# Editing an antibody against enhancer of rudimentary homolog

The surface this antibody covered lay mostly along two helices of enhancer of rudimentary homolog, from the Closterium peracerosum-strigosum-littorale complex. It also took in the loop leading into one helix and the tail following the other, with aromatic and aliphatic side chains set among charged ones.

The target sequence: MNGHTILLLQTAPQKSSCTYIEYPSTAEAIDGLCALFERRLKEMNPGVKNITYDISELYQFMESLPDLTALVLDESICAYVPFDRKRLKELAYQRLSKLAGVQ

The binder began as this Fv, a pair of heavy-chain and light-chain variable domains: VH: QVQLQQSGPGLVKPSQTLSLTCGISGDSISNSYASWNWLRQSPSRGLEWLGRTYYFLSWENDYAVSMKSRITINPDTSRNQFSLQLNSVTPEDTAVYYCARVGDPDDSDPDDDLDVWGRGTLVTVSS VL: QSVLTQPPSASGTPGQRVTISCSGSSSILRYLFVNWYQQVPGKPPKLLIYYDNKRPSGVSDRFSGSKSGTSASLAISGLQSEDEADYYCEAGGPPAAITVFGGGTKLTVL

Predicted structure:
């Protein structure tokens, strides 16, 4: 559930944009994915100091990536389990609901 | 078509455990595209989500922050049902309790209802 | 005391348009989807609007949802006597994961 996580992503149409980012936990991987989105928002809005966004905008960002998958270590089977965009959206919701103070 | 049947006692004494069961027909509790929820409704608090159980690679639970210390929701795959246990109840836990199935709007089966609710069970907490 | 605030009541006459508001903190309304539920007296709630503005199959296009800033709104056009019910906003996530409800609005059709 919250094991070592490898975020696999392609950020542009070119295959050279494929990359891997390792995180100690799935929660940190989701923080990293959200940070990537937030950095993109800052780049598109360079004069804005306090950028806010809707969950729908984060989801559109996640769908816009040519590839997005997480490999999450399940220590009980000593193997990485793939999490697709749908599961990653659910995990992002869990993070955002905690930030909103409702979970 | 999915239907939910609630059962359990309607009267519980303070400090005891409230126990309810929700039976499922027309779907499997192990369906990864659905979550199985308990909610309640009272005149003073309105409608409250209590928690859910669902299967995705393993059984998962989400509980409302206010309820985490007292609540347990368990799936029973052999009986195709799920339960609510709420410990240490007080008269403020008096409410109509609902179970509900919430489906995935992005699922490939557009004929299914997105939400299906049980009929509701009035539970009174009184000495 | 609800984290989502709705007016306790609303009213309209048949054929008119009514809006019901739902207010909350910027973090709740931005970080979560707003859903709406209709509850006819004596029945359980039923999903009316999800993901801010989408309708489930079978829900009339007289119902529409919108969200901006710290507020969300349910609009009912062509008001009918059958629309007399309680309406709840809810902030939630995918797949329409229920999280927190507003206090509800009783709609009366005059």
């Amino acid at each position: 559930m919250n094991g070592h996580t490898i975020l696999l992503l392609q950020t542009a149409p070119q295959k050279s944009s494929c990359t891997y980012i390792e995180y100690p936990s799935t929660a940190e991987a989701i923080d990293g994915l959200c940070a990537l989105f937030e950095r993109r928002l800052k780049e598109m809005n360079p004069g804005v100091k306090n950028i806010t966004y809707d969950i729908s905008e984060l989801y559109q960002f996640m769908e816009s990536l040519p590839d997005l998958t997480a490999l999450v270590l399940d220590e009980s089977i000593c193997a990485y389990v793939p999490f697709d965009r749908k599961r990653l959206k659910e995990l992002a919701y869990q993070r955002l609901s905690k930030l909103a103070g409702v979970q | 078509q999915v239907q939910l049947q609630q059962s359990g006692p309607g009267l519980v004494k303070p400090s005891q455990t409230l126990s309810l069961t929700c039976g499922i027909s027309g779907d499997s509790i192990s369906n990864s595209y659905a979550s199985w929820n308990w909610l309640r409704q009272s005149p003073s608090r309105g409608l409250e989500w209590l928690g859910r159980t669902y299967y995705f690679l393993s059984w998962e639970n989400d509980y409302a922050v206010s309820m985490k210390s007292r609540i347990t929701i368990n799936p029973d795959t052999s009986r195709n049902q799920f339960s609510l246990q709420l410990n240490s109840v007080t008269p403020e836990d008096t409410a109509v309790y609902y179970c509900a199935r919430v489906g995935d709007p992005d699922d490939s089966d557009p004929d299914d209802d997105l939400d299906v609710w049980g009929r509701g069970t009035l539970v009174t907490v009184s000495s | 005391q609800s984290v989502l605030t709705q007016p306790p009541s609303a009213s309209g006459t048949p054929g008119q348009r009514v809006t019901i508001s739902c207010s909350g903190s910027s973090s709740i309304l931005r970080y979560l989807f707003v859903n709406w539920y209709q509850q006819v007296p004596g029945k359980p709630p039923k999903l009316l609007i999800y993901y801010d503005n989408k309708r489930p199959s079978g829900v009339s296009d007289r119902f529409s949802g919108s969200k901006s800033g710290t507020s969300a709104s349910l609009a009912i056009s062509g008001l009918q006597s059958e629309d007399e019910a309680d309406y709840y906003c809810e902030a939630g996530g995918p797949p329409a994961a229920i999280t927190v409800f507003g206090g509800g609005t009783k709609l009366t059709v005059l």

Residues are numbered sequentially along each chain, not by an antibody numbering scheme. Nothing here was measured: the structures and the effects on binding are a prediction model's presumably reasonable guesses.

In the starting model, light-chain loops covered the target's Thr52 to Tyr59 and Tyr93 to Val102, while the heavy chain reached its Phe83, Lys86, Arg87 and Gln94. Each variant was made from the current lead, initially this design, and compared with it.

## Heavy-chain Glu60 to Leu

Heavy-chain Glu60, in CDR-H2, only grazed the target's Met1. Changing it to Leu was predicted to be harmful, and the variant was dropped. The model could no longer place the antibody with confidence, which so faint a contact does not explain.

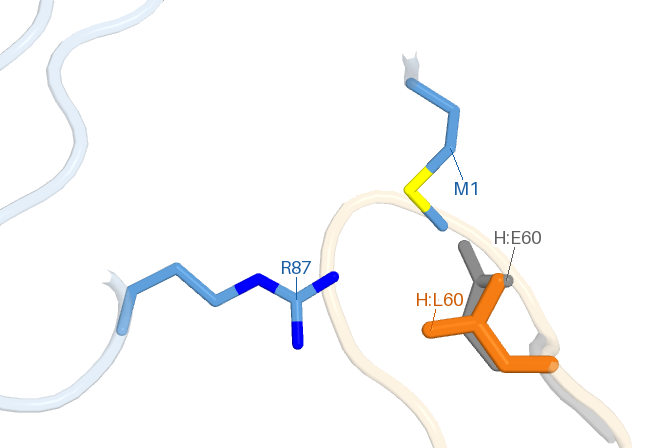
Heavy-chain Glu60 to Leu near target Met1 and Arg87, with the old side chain gray, the new one orange and target residues blue. Dashes in these pictures mark polar contacts in a single prediction; the text goes by what most predictions agree on, which may be fewer bonds.

## Light-chain Gly93 to Thr

This edit added a branched side chain to CDR-L3, where Gly93 had brushed the target's Tyr93. The modelled interaction got weaker, and no reliable pose emerged. Glycine allows backbone angles that threonine resists, so the loop may have needed that freedom.

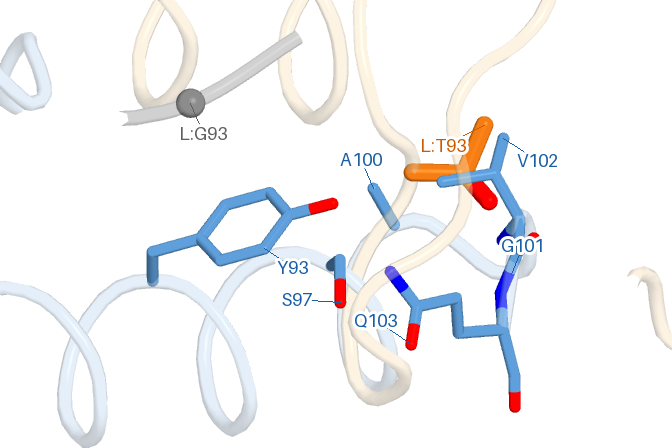
Light-chain Gly93 to Thr, with target Tyr93, Ser97 and Val102.

## Light-chain Leu32 to Gly

Leu32 of CDR-L1 rested against the target's Tyr93 and Ser97, one helical turn apart. Swapping it for Gly was predicted to be harmful, leaving the binding position uncertain. Removing the side chain probably took away a nonpolar cover for that helix and loosened the loop.

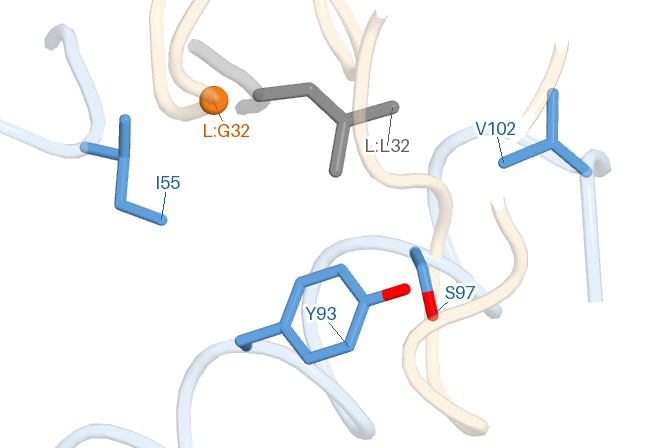
Light-chain Leu32 to Gly, with target Ile55, Tyr93 and Ser97.

## Light-chain Tyr31 to Ile

The neighboring Tyr31 lay against the target's Tyr53, Leu96, Leu99 and Ala100. With Ile in its place, the modelled interaction weakened and the complex had no dependable arrangement. Isoleucine is hydrophobic too, but may be too short to span that patch as a flat ring could.

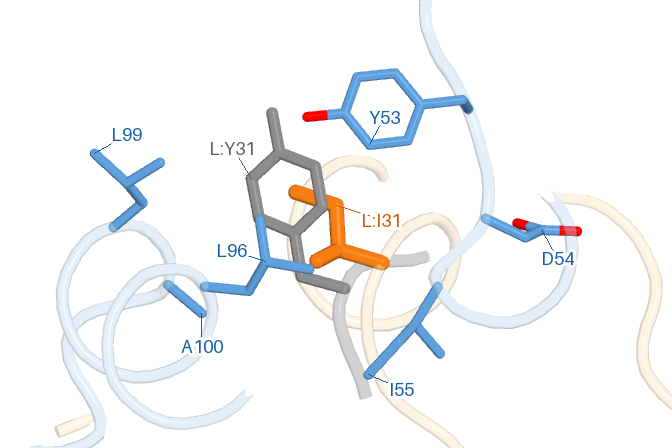
Light-chain Tyr31 to Ile, with target Tyr53, Leu96, Leu99 and Ala100.

## Light-chain Val100 to Phe

Val100, late in CDR-L3, had only marginal contact with the target's Val102. The prediction for Phe was harmful, with no trustworthy docking. The ring may have crowded the antibody's own loops, though the contacts do not settle this.

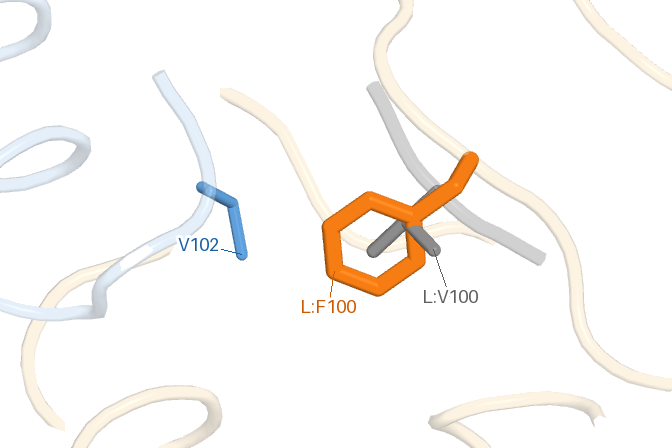
Light-chain Val100 to Phe, with target Val102.

## Light-chain Ile28 to Leu

Ile28 of CDR-L1 leaned on Val102 in the target's tail. Its isomer Leu was predicted to be harmless but no advance, so the current lead stayed. Leu kept that contact, although light-chain Tyr31 lost its packing against target Tyr53. Either aliphatic shape apparently suited the valine.

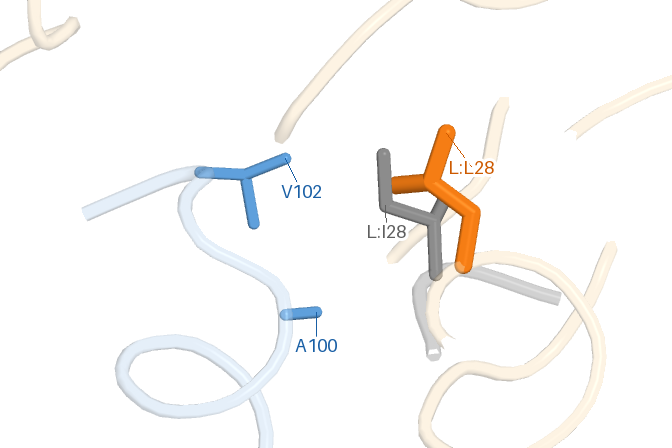
Light-chain Ile28 to Leu, with target Ala100 and Val102.

## Heavy-chain Glu60 to Phe and light-chain Phe33 to Ser

This variant put a ring at heavy-chain Glu60, which skimmed target Met1, and removed one at light-chain Phe33, which covered target Ile55, Ser56 and Tyr59. The modelled interaction got weaker, and the pose became doubtful. Small, polar serine would cover that patch poorly, but replacing Glu60 had already been unfavorable, so either edit could be responsible.

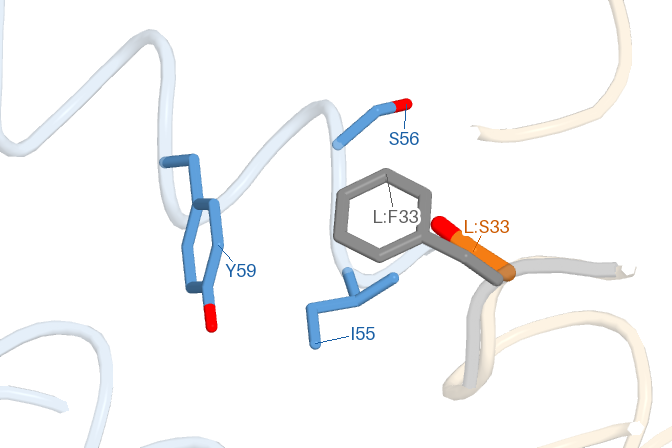
Light-chain Phe33 to Ser, overlaid on the earlier pose with target Ile55, Ser56 and Tyr59.

## Light-chain Pro94 to Asn

In CDR-L3, Pro94 sat against two target tyrosines, Tyr59 and Tyr93. Asn was predicted to be harmful here, and the model found no convincing fit. A polar amide was probably a poorer partner for those aromatic faces than a nonpolar ring.

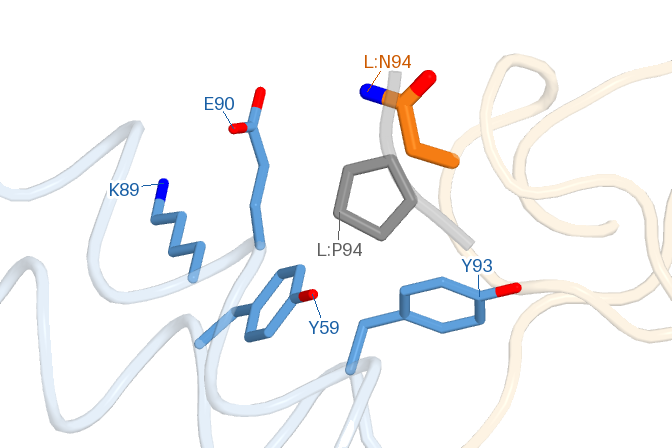
Light-chain Pro94 to Asn, with target Tyr59 and Tyr93.

## Light-chain Ile28 to Gln and Leu32 to Tyr

Two CDR-L1 residues changed together: Ile28, which met the target's Val102, and Leu32, which met its Tyr93 and Ser97. The pair weakened the modelled interaction and left the antibody's placement unresolved. Gln may have been too polar or Tyr too bulky, but neither was tested alone.

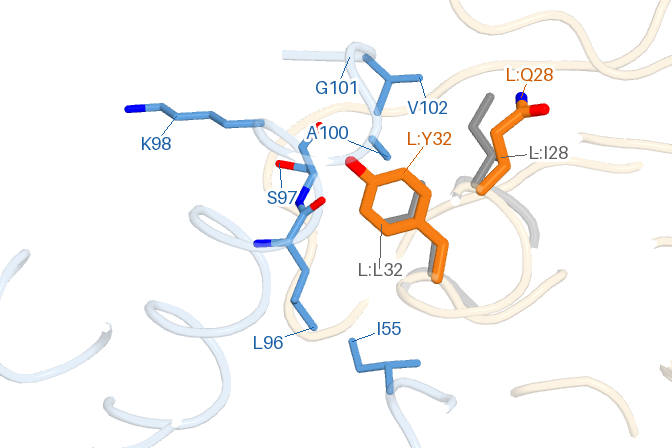
Light-chain Ile28 to Gln and Leu32 to Tyr, with target Leu96, Ser97, Ala100 and Val102.

## Light-chain Leu32 to Glu and Gly93 to Asn

Here Leu32, against target Tyr93 and Ser97, became acidic, while Gly93, just within reach of the same tyrosine, gained an amide. The combination was predicted to be harmful and gave no credible pose. Burying a charge is costly, and the loop may have needed its glycine; the two effects could not be separated.

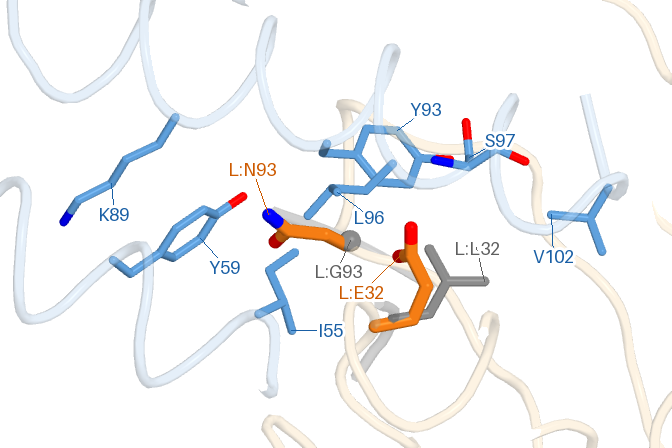
Light-chain Leu32 to Glu and Gly93 to Asn, with target Tyr59, Tyr93 and Ser97.

## Heavy-chain Arg52 to Met

Arg52 of CDR-H2 made glancing contact with the target's Tyr93. Once it became Met, long but uncharged, the modelled interaction was weaker and the docking uncertain. The arginine may have supported neighboring loops, since its target contact explains little.

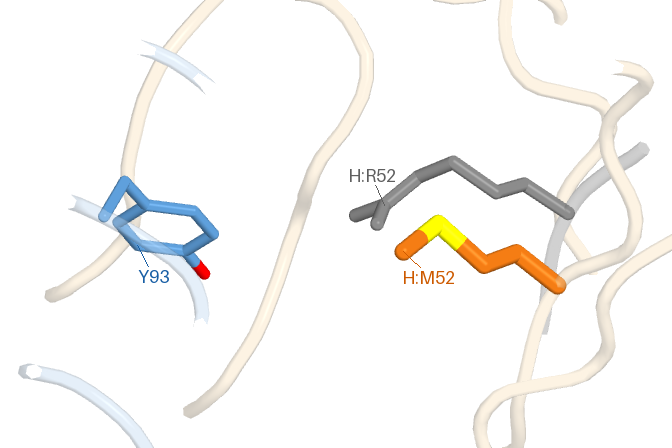
Heavy-chain Arg52 to Met, with target Tyr93.

## Light-chain Pro95 to Tyr

Pro95 of CDR-L3 scarcely reached the target's Glu90. With Tyr there, the modelled interaction got much stronger, and this variant became the current lead.

The tyrosine packed against Glu90, and the antibody shifted on the target. Heavy-chain Tyr33 gained packing against target Arg87, while heavy-chain Asp106 settled against target Lys86 and formed a salt bridge with Lys89. Three heavy-chain contacts disappeared: Asp62's hydrogen bond to target Gln94, Val65's packing on target Gln103, and Asp104's salt bridge with target Lys86.

Tyrosine's reach and polar tip plausibly suited a glutamate, which has a nonpolar stem and a charged end. The gain may have come as much from the new pose as from that contact.

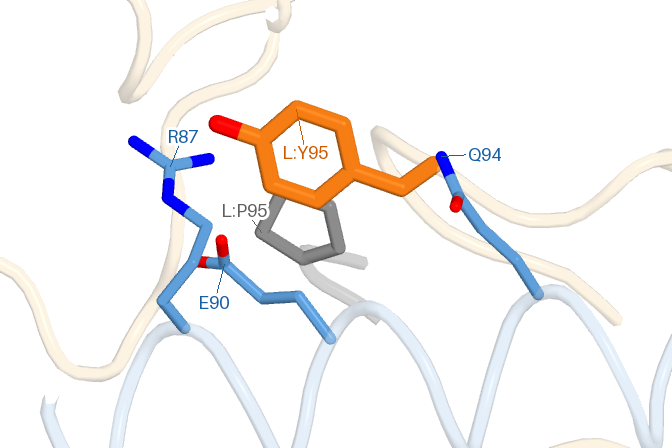
Light-chain Pro95 to Tyr, with the earlier binder overlaid on the new pose beside target Arg87, Glu90 and Gln94.

## Light-chain Ala96 to Met

Next to the new tyrosine, Ala96 fitted against the target's Tyr93. Lengthening it to Met was predicted to be very harmful, and confidence in the pose was lost. The loop probably lay too close to the target's ring to accept a long side chain.

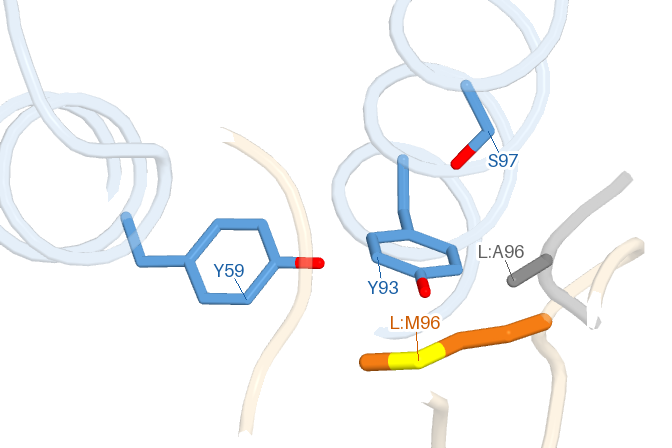
Light-chain Ala96 to Met, with target Tyr59, Tyr93 and Ser97.

## Light-chain Asp52 to Thr

Asp52 of CDR-L2 lightly touched the target's Ser56. Thr was predicted to be harmless, with about the same interaction, and was not kept. It made no consistent target contact. Elsewhere, heavy-chain Asp104 regained its salt bridge with target Lys86, but heavy-chain Asp106 lost its bridge with target Lys89 and light-chain Tyr31 left target Leu99. These changes may have roughly cancelled.

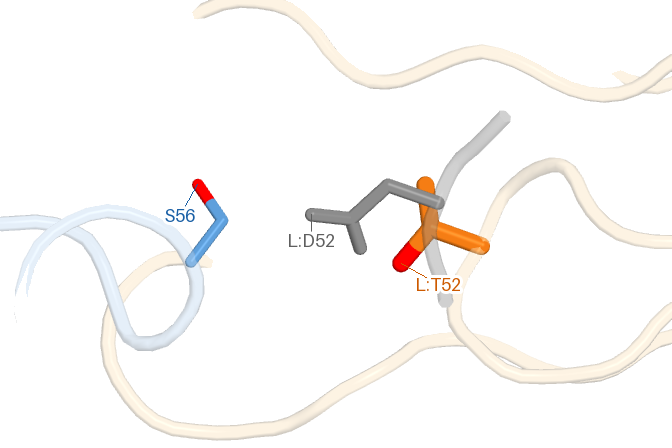
Light-chain Asp52 to Thr, with target Ser56.

## Light-chain Asp52 to Asn

The same Asp52, at the fringe of target Ser56, next became its neutral amide. This edit was predicted to be helpful and joined Tyr95 in the current lead. Asn grazed both Asp54 and Ser56 of the target, while light-chain Tyr31 lost contact with target Leu96. Removing a negative charge near Asp54 may have helped, but Thr had also done that without benefit, so the amide's shape or hydrogen-bonding ability probably mattered too.

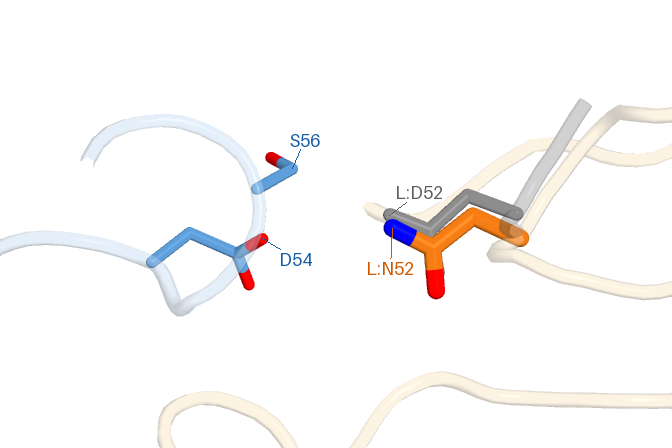
Light-chain Asp52 to Asn, with target Asp54 and Ser56.

## Light-chain Tyr31 to Leu and Phe33 to Pro

This variant replaced two CDR-L1 rings. Tyr31 now rested on the target's Leu99 and Ala100, while Phe33 covered its Ile55, Ser56, Tyr59 and Tyr93 and made a backbone hydrogen bond to that last residue.

The modelled interaction got far weaker, with no settled pose. Both edits removed aromatic surface, and proline also lacks a backbone NH and restricts the loop. Their separate shares of the loss are unknown.

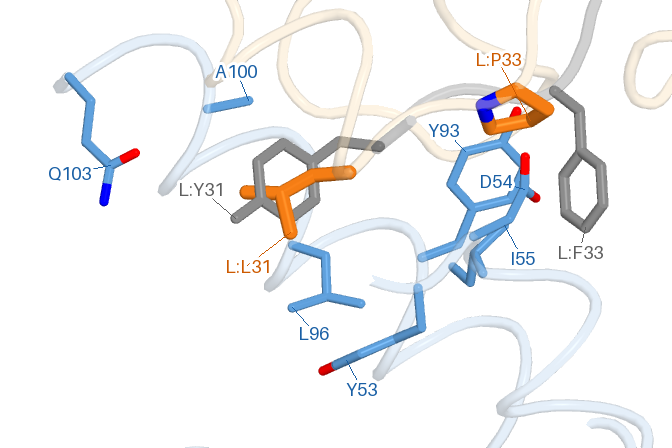
Light-chain Tyr31 to Leu and Phe33 to Pro, with target Ile55, Tyr93 and Ala100.

## Light-chain Leu32 to Ile and Pro94 to Phe

In the current lead, Leu32 lay against the target's Tyr93, Ser97 and Ala100, whereas Pro94 no longer had a lasting target contact. Changing them to Ile and Phe was predicted to be helpful, and both edits were kept.

Ile32 touched the same three residues, and Phe94 made no regular contact. Light-chain Asn52 gained a hydrogen bond to target Asp54, light-chain Tyr31 returned to target Tyr53, and heavy-chain Asp104 again paired with target Lys86. Heavy-chain Ser32 and Tyr33 lost their contacts with target Arg87. The loops may have been subtly reseated, but neither edit can be credited alone.

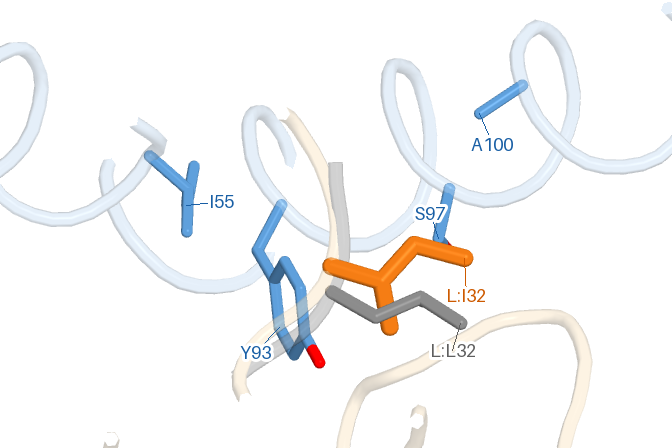
Light-chain Leu32 to Ile, with target Tyr93, Ser97 and Ala100.

## The resulting design

The best design carried four light-chain edits: Leu32 to Ile, Asp52 to Asn, Pro94 to Phe and Pro95 to Tyr. Its modelled interaction was much stronger than at the start, though the interface was predicted with only moderate confidence.

Its sequences: VH: QVQLQQSGPGLVKPSQTLSLTCGISGDSISNSYASWNWLRQSPSRGLEWLGRTYYFLSWENDYAVSMKSRITINPDTSRNQFSLQLNSVTPEDTAVYYCARVGDPDDSDPDDDLDVWGRGTLVTVSS VL: QSVLTQPPSASGTPGQRVTISCSGSSSILRYIFVNWYQQVPGKPPKLLIYYNNKRPSGVSDRFSGSKSGTSASLAISGLQSEDEADYYCEAGGFYAAITVFGGGTKLTVL

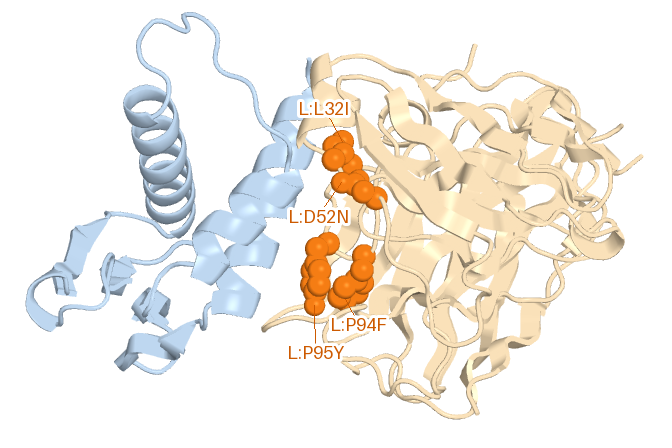
The final complex, with the target pale blue, the binder pale orange and the side chains that differ from the start as orange spheres.

## What this target wants from a binder

The predictions favored close, mostly nonpolar packing around the target's Tyr93, which light-chain Ile32, Phe33, Tyr95 and Ala96 all touched in the final model. On the light chain, that meant a medium aliphatic side chain at 32, a small one at 96, and aromatic rings at 31 and 33 facing target Tyr53, Ile55 and Tyr59. The largest predicted gain came from light-chain Tyr95, which ended up both packing against target Glu90 and hydrogen bonding to it.

Polar partners lined the edges. Light-chain Asn52 and Lys67 met target Asp54, and light-chain Arg30 bonded to target Thr52 and the backbone of Ile55. Heavy-chain Asp104 paired with target Lys86, though it also sat near the like-charged Glu90. Heavy-chain Phe56 and Leu57 covered target Arg87 and Phe83.

The predictions argued against stripping the CDR-L1 rings, removing the side chain at light-chain 32, or enlarging light-chain Gly93, Ala96 or Val100. They also favored keeping heavy-chain Arg52 and Glu60, where even a faint target contact did not make a residue safe to replace.